# Designing a minibinder for 50S ribosomal protein L23

The target is eukaryotic 50S ribosomal protein L23.

Target sequence: MDAYAIIKKPAVSESSMKKIESENILTFFVDIRANKRQIRQAINKLYNVKCSKVNTVISPLGFKKAFVRMSGENEAMDVANKIGIF

Starting binder: MKFLSKKEREKVKKENEDILKESFKYLKKNGVTREQAKFVKGELKDMMGEIGAEVMLSFVNEVLGTNKKSLKDFSDDEIIEALKKLIDKYV

This is the structural model for those sequences.
Amino acid sequence: MDAYAIIKKPAVSESSMKKIESENILTFFVDIRANKRQIRQAINKLYNVKCSKVNTVISPLGFKKAFVRMSGENEAMDVANKIGIF
Amino acid sequence: MKFLSKKEREKVKKENEDILKESFKYLKKNGVTREQAKFVKGELKDMMGEIGAEVMLSFVNEVLGTNKKSLKDFSDDEIIEALKKLIDKYV
Repeated sequence: MDAYAIIKKPAVSESSMKKIESENILTFFVDIRANKRQIRQAINKLYNVKCSKVNTVISPLGFKKAFVRMSGENEAMDVANKIGIF
Repeated sequence: MKFLSKKEREKVKKENEDILKESFKYLKKNGVTREQAKFVKGELKDMMGEIGAEVMLSFVNEVLGTNKKSLKDFSDDEIIEALKKLIDKYV
């Protein structure tokens, strides 16, 4: 499954926007079948950034969110601006 | 949130529609529960965002023949009924 099929869209909500500043975390809706390794690789490929940690949650409706913490010198706010979330 | 152009809003709306249609397939496989109805009413907006909640509201209004302004205006039983009808319509 290629990176564009795994990463569906950035999650844009008040809580996800707070995580960008406070936790250096970007949040995405991802394919429910995608595991953390596939998500990490997809983010690296699409945005050329390194991820220190990926957490996922599946909603009661069966869609999956991925919380992707940027590592090293990568700032989630800079990536969000490049993606056009703001 | 930032201002979205008409085209950007339509793109986000379509993306949310696709996500929710996949959710209906999940619900067909796993069943429709009261917990899901409570999630739709109380937590969906926080999890999907305002446009995503508006898309779900439009789906629910369409299948129930209603014109309510918020998902919170529906009972749990009405949301359960709507989800079952949405499964039948889109899956």

All structures and outcomes here come from computer predictions, not laboratory measurements.

## M1L

With M1L, does the binder become less sticky toward the target? No, it is predicted to become much stickier. At the tip of the binder's opening loop, methionine rests against target M17, whereas leucine meets target V12, S13 and E14. The branched hydrophobic side chain seems to fit this stretch better. This mutant becomes the current lead.

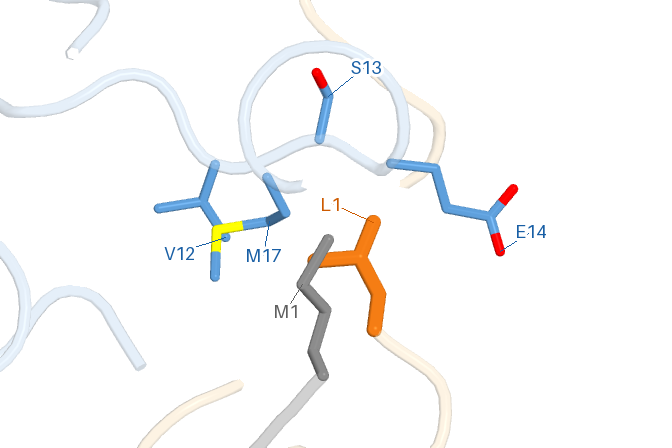
M1L beside target V12, S13, E14 and M17, with the old side chain gray, the new one orange and target residues blue. The close-ups each come from a single predicted structure, whose polar contacts are dashed; some don't hold up in repeat predictions, and the text doesn't count them.

## E35R

If the current lead acquires E35R, which way does binding move? Downward, the prediction says. Both glutamate and arginine at this helix 2 position only graze target P60, so the contacts don't explain the cost of reversing the charge. E35 stays.

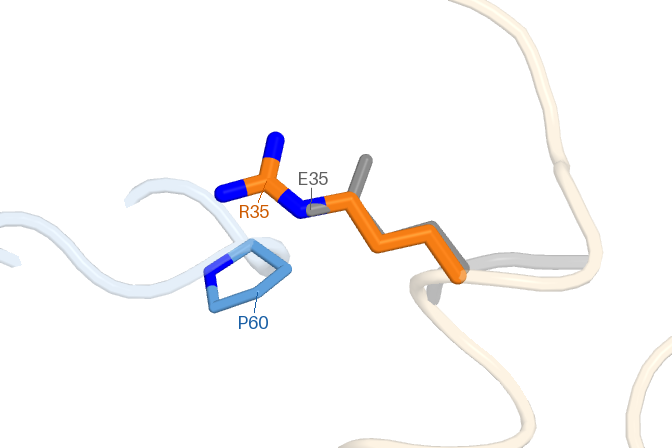
E35R near target P60.

## L1I

What does L1I do to binding? It sharply impairs predicted binding. Isoleucine leaves target V12, S13 and E14 for M17, the original methionine's partner, and a new contact between binder E35 and target P60 doesn't compensate. Branching closer to the backbone may spoil the fit that leucine finds. L1 stays.

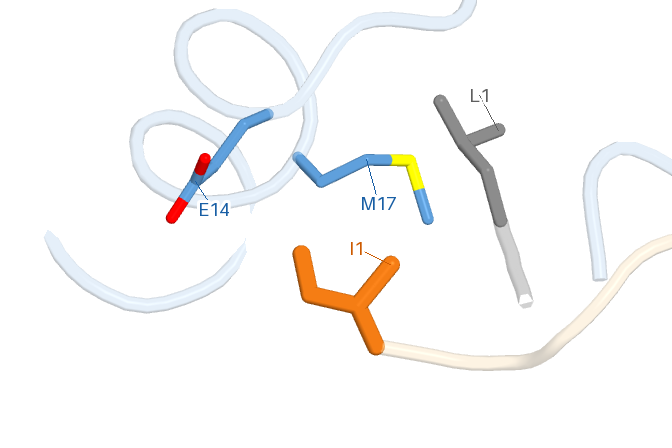
L1I with target E14 and M17, the old binder overlaid on the new pose.

## M47E

Does the M47E mutant bind more tightly or more loosely than the current lead? Far more loosely, as modelled. Methionine in helix 2 lies across target V57, S59, F63 and K65, and its backbone hydrogen-bonds to K65. Glutamate trades all this for a salt bridge with K65, while binder E35 gains contact with target P60. Charge is probably a poor substitute for hydrophobic cover here, and M47 stays.

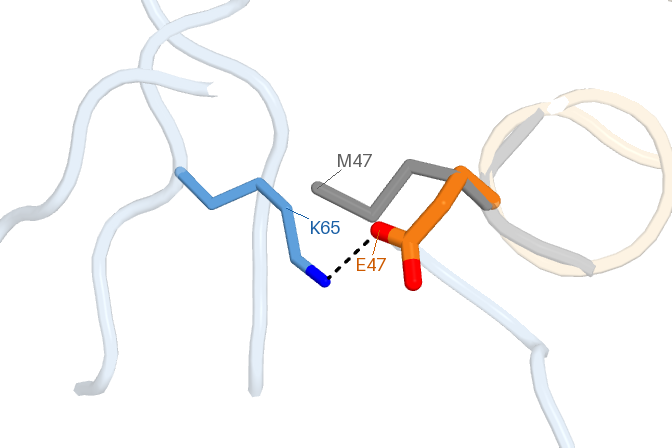
M47E with target K65, the old binder overlaid on the new pose.

## Y26L

If built, would Y26L beat the current lead? Probably not; it is predicted to fall short. Tyrosine in helix 1 touches target L61 and G62, while leucine reaches only G62. The lost contact may contribute, though it need not be the cause. Y26 stays.

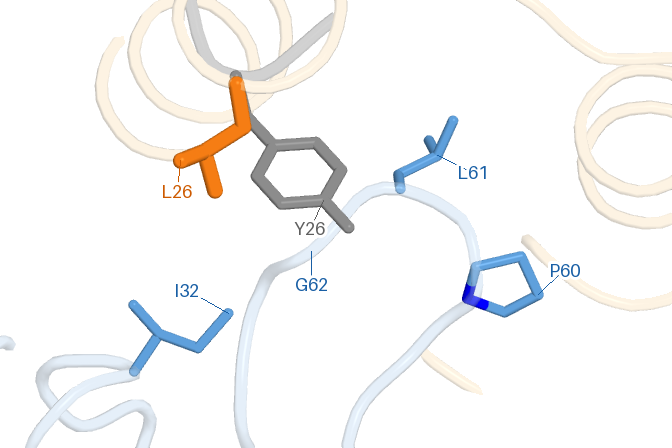
Y26L near target I32, P60, L61 and G62.

## L4I

Does L4I make the binder less sticky? Yes, much less, by prediction. Leucine in the opening loop only brushes target V12 and F86, and isoleucine makes no lasting contact. So small a loss hardly explains the drop, though altered branching might disturb the loop. L4 stays.

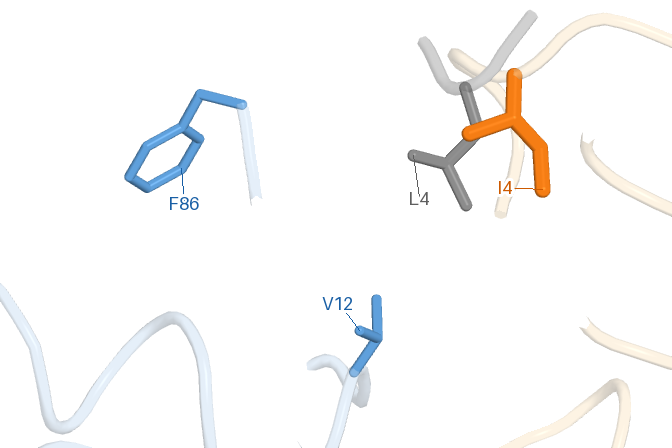
L4I near target V12 and F86.

## E8K

Which way does binding go if the current lead takes on E8K? Strongly upward, in the prediction. Glutamate in helix 1 leans on target F86. Lysine keeps that contact and adds hydrogen bonds to the backbone of target G84 and F86. Its amino group can donate to backbone oxygens, which glutamate cannot, and this likely explains the gain. The current lead is now M1L+E8K.

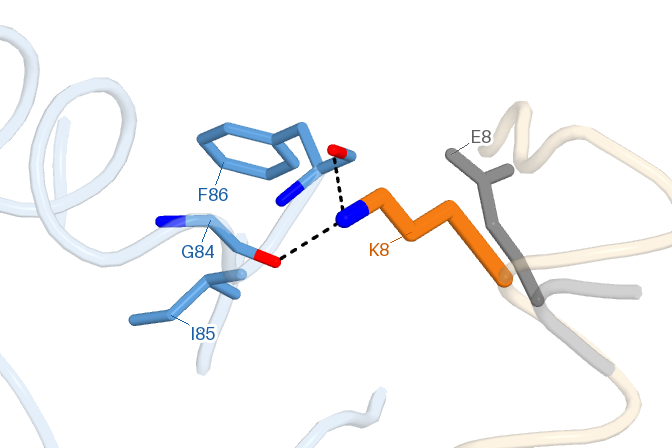
E8K beside target G84, I85 and F86.

## V40W

How does V40W affect binding? It severely weakens computed binding. Both side chains touch target L61 from helix 2, but with tryptophan, binder L27 loses target L61, and binder F39 and L44 lose target F63. Although binder I19 gains target K9, the bulky ring appears to crowd its neighbours off the target. V40 stays.

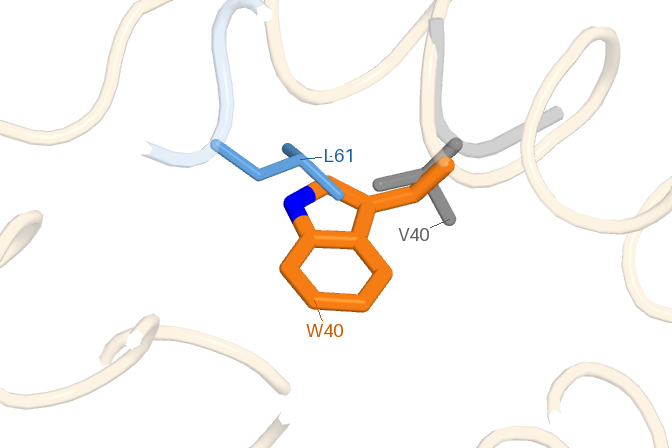
V40W beside target L61.

## Y26K

Is Y26K a tighter or looser binder than the current lead? Neither; it is expected to bind about as well. Lysine gives up target L61 and G62 and only skims I32, while binder E22 gains a salt bridge with target K8. That bridge may offer compensation that the leucine mutant lacks. The replacement is not kept.

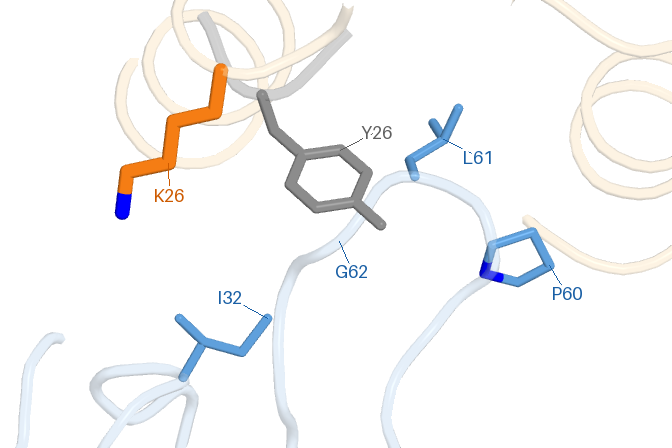
Y26K near target I32, P60, L61 and G62.

## V40A

Would a V40A mutant outdo the current lead? Probably not; they are predicted to be even. Alanine loses valine's contact with target L61, while binder Y26 picks up target I32 and binder E35 picks up target P60. This position seems to tolerate shrinking far better than added bulk. V40 remains.

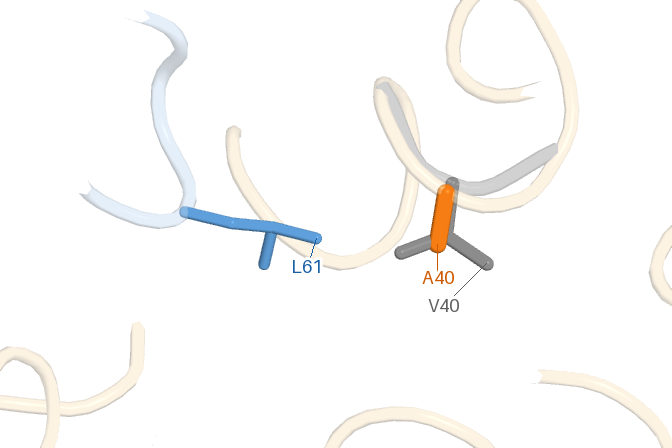
V40A near target L61.

## E15Q

With E15Q, does the binder lose stickiness? Yes, it is modelled as less sticky. Glutamine in helix 1 still lies against target K9 but lacks glutamate's negative charge, which probably weakens the attraction. Elsewhere, binder I19 gains target K9 and binder M48 loses target F29. The mutant is set aside.

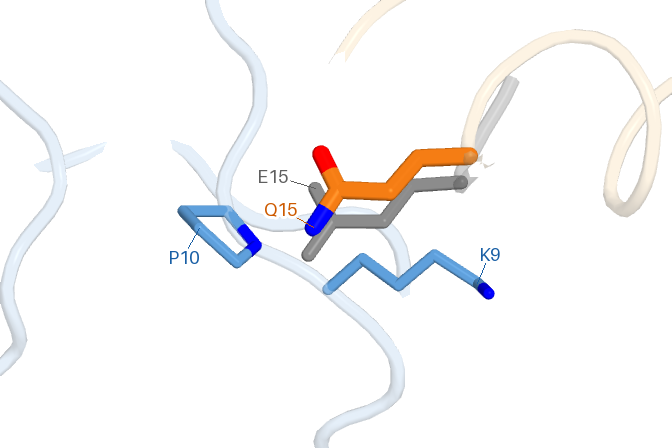
E15Q beside target K9 and P10.

## E50T

Suppose the current lead acquires E50T: where does binding move? Probably nowhere; the prediction is flat. Glutamate in helix 3 sits near the similarly charged target E14, and threonine has no stable target contact. Removing the apparent repulsion brings no benefit, suggesting that it costs little. E50 stays.

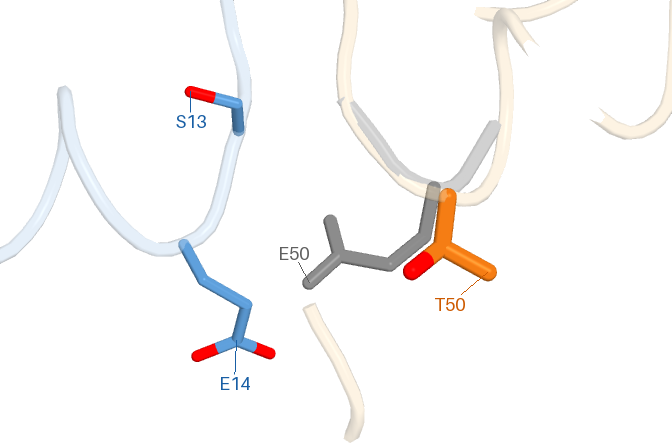
E50T near target S13 and E14.

## S23D

What does S23D do to binding? It leaves predicted binding essentially unchanged. Serine in helix 1 touches target L61 and hydrogen-bonds to its backbone. Aspartate touches target L61 and F63 and bonds to the backbone of F63 instead, apparently an even exchange. S23 stays.

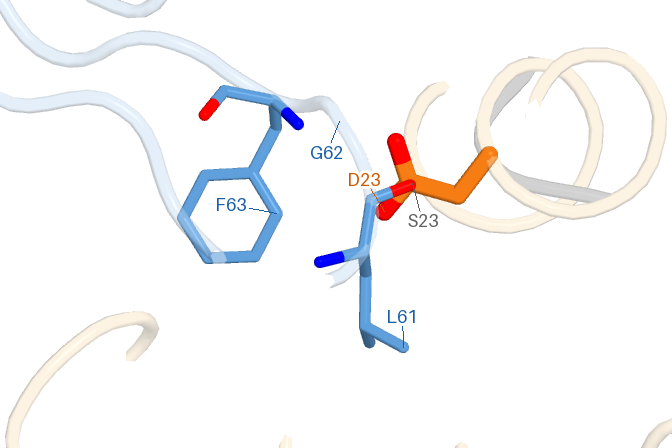
S23D beside target L61, G62 and F63.

## E15D

Does E15D hold the target more tightly or more loosely than the current lead? More tightly, as computed. Aspartate keeps glutamate's contact with target K9 and adds a salt bridge to it. Binder D18 also gains a bridge to that lysine, and binder I19 settles against it. The shorter side chain seems to place the charge better, consistent with the decline when glutamine removes it. The current lead becomes M1L+E8K+E15D.

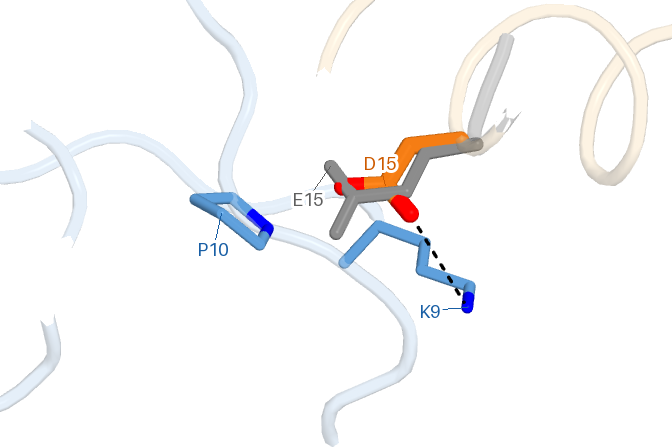
E15D beside target K9 and P10.

## L44V

Would L44V, once built, beat the current lead? Probably not; the prediction is a tie. Leucine in helix 2 reaches target F63, while the shorter valine makes no persistent contact. Other binder residues also cover that ring, which may make this contact dispensable. L44 stays.

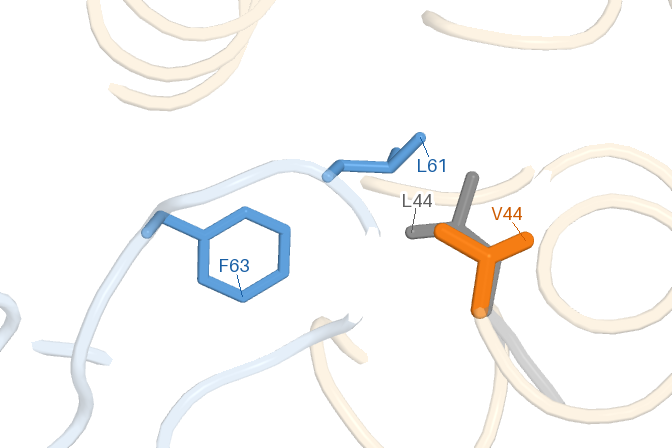
L44V near target L61 and F63.

## M47I

Is the binder less sticky with M47I? No, it is predicted to be about equally sticky. Isoleucine no longer rests against target V57, S59 or K65, but keeps the F63 contact and the backbone hydrogen bond to K65. Binder E50 also gains a hydrogen bond to the backbone of target E14. Unlike glutamate, isoleucine preserves hydrophobic contact, which may be why it is tolerated. M47 remains.

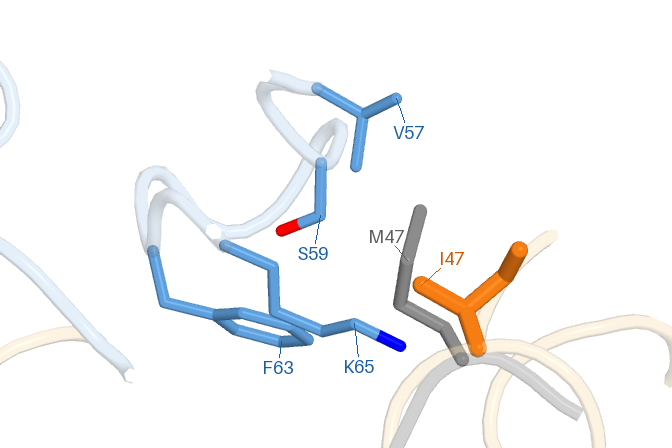
M47I near target V57, S59, F63 and K65.

## S23R

If S23R joins the current lead, which way does binding shift? Steeply downward, the prediction says. Arginine spreads over target L61, G62 and F63, hydrogen-bonding to the backbone of G62 instead of L61. Meanwhile, binder D18 loses its bridge to target K9, and binder I19 loses target K8 and F63. The long side chain may displace helix 1 where compact serine and aspartate do not. S23 remains.

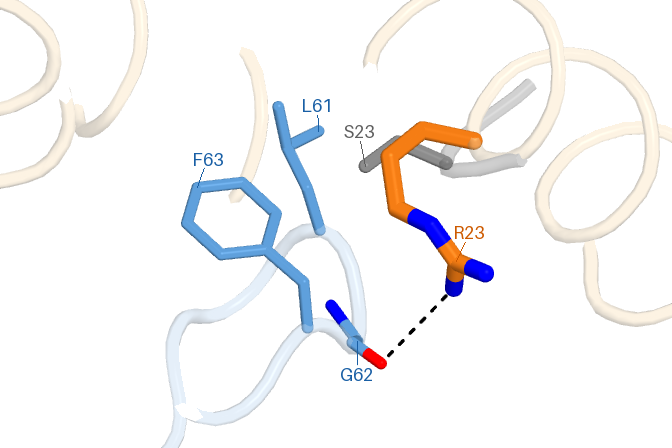
S23R beside target L61, G62 and F63.

## N16D

What effect does N16D have on binding? It greatly impairs modelled binding. Asparagine in helix 1 only grazes target F29. Aspartate forms a salt bridge with target K9 and binder F3 gains target F86, but binder D18 loses its own bridge to K9. An extra acid beside binder D15 and D18 may upset their arrangement around the lysine. N16 stays.

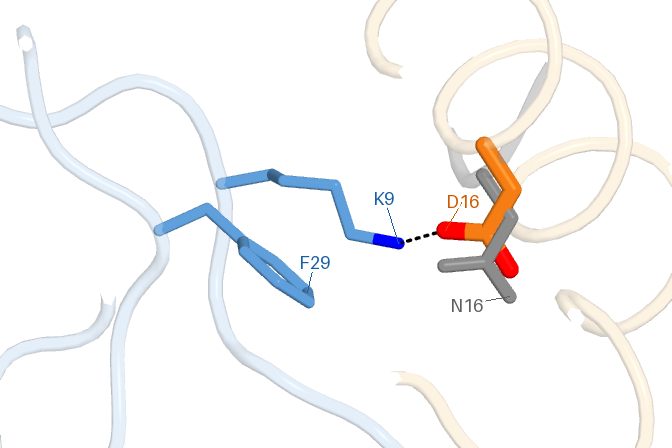
N16D near target K9 and F29.

## L4F

Does L4F bind more tightly or more loosely than the current lead? Neither; predicted binding is similar. In this lead, the loop leucine touches target F86. Phenylalanine meets target V12 and M17 instead, while binder M48 loses target F63. Gains and losses may cancel, and L4 remains.

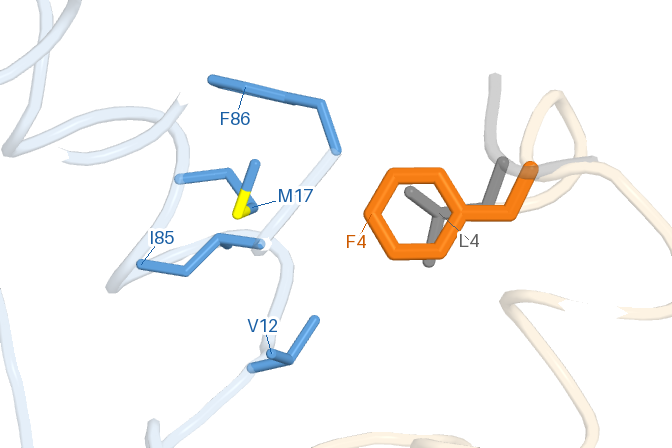
L4F near target V12, M17, I85 and F86.

## The final design and what the target wants

The best design overall is M1L+E8K+E15D. It is predicted to bind far better than the start, with a confidently modelled interface.

Final sequence: LKFLSKKKREKVKKDNEDILKESFKYLKKNGVTREQAKFVKGELKDMMGEIGAEVMLSFVNEVLGTNKKSLKDFSDDEIIEALKKLIDKYV

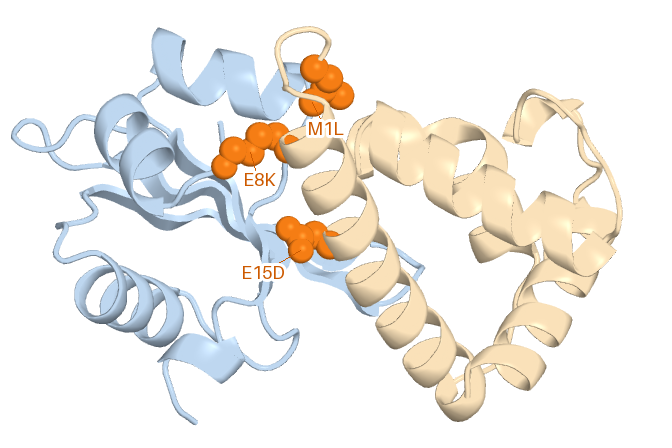
The final complex, with the target pale blue, the binder pale orange and the side chains of M1L+E8K+E15D as orange spheres.

The predictions favor hydrophobic cover over target F29, L61 and F63, supplied by binder I19, Y26, L27, F39, V40, L44, M47 and M48. Binder S23 and Q36 add hydrogen bonds to the target's backbone at L61 and P60. Binder positions 40 and 44 each tolerate a smaller side chain, position 23 suits a compact polar one, and position 47 accepts methionine or isoleucine. At position 26, tyrosine and lysine fare alike.

Around that patch, they favor leucine at binder position 1, lysine at 8 for the target's C-terminal backbone, and aspartates at 15 and 18 for target K9. Position 4 accepts leucine or phenylalanine.

They disfavor isoleucine at binder positions 1 and 4, bulk at 23 and 40, acids at 16 and 47, loss of charge at 15, leucine at 26 and arginine at 35. Even a new salt bridge can accompany weaker predicted binding when existing contacts are lost.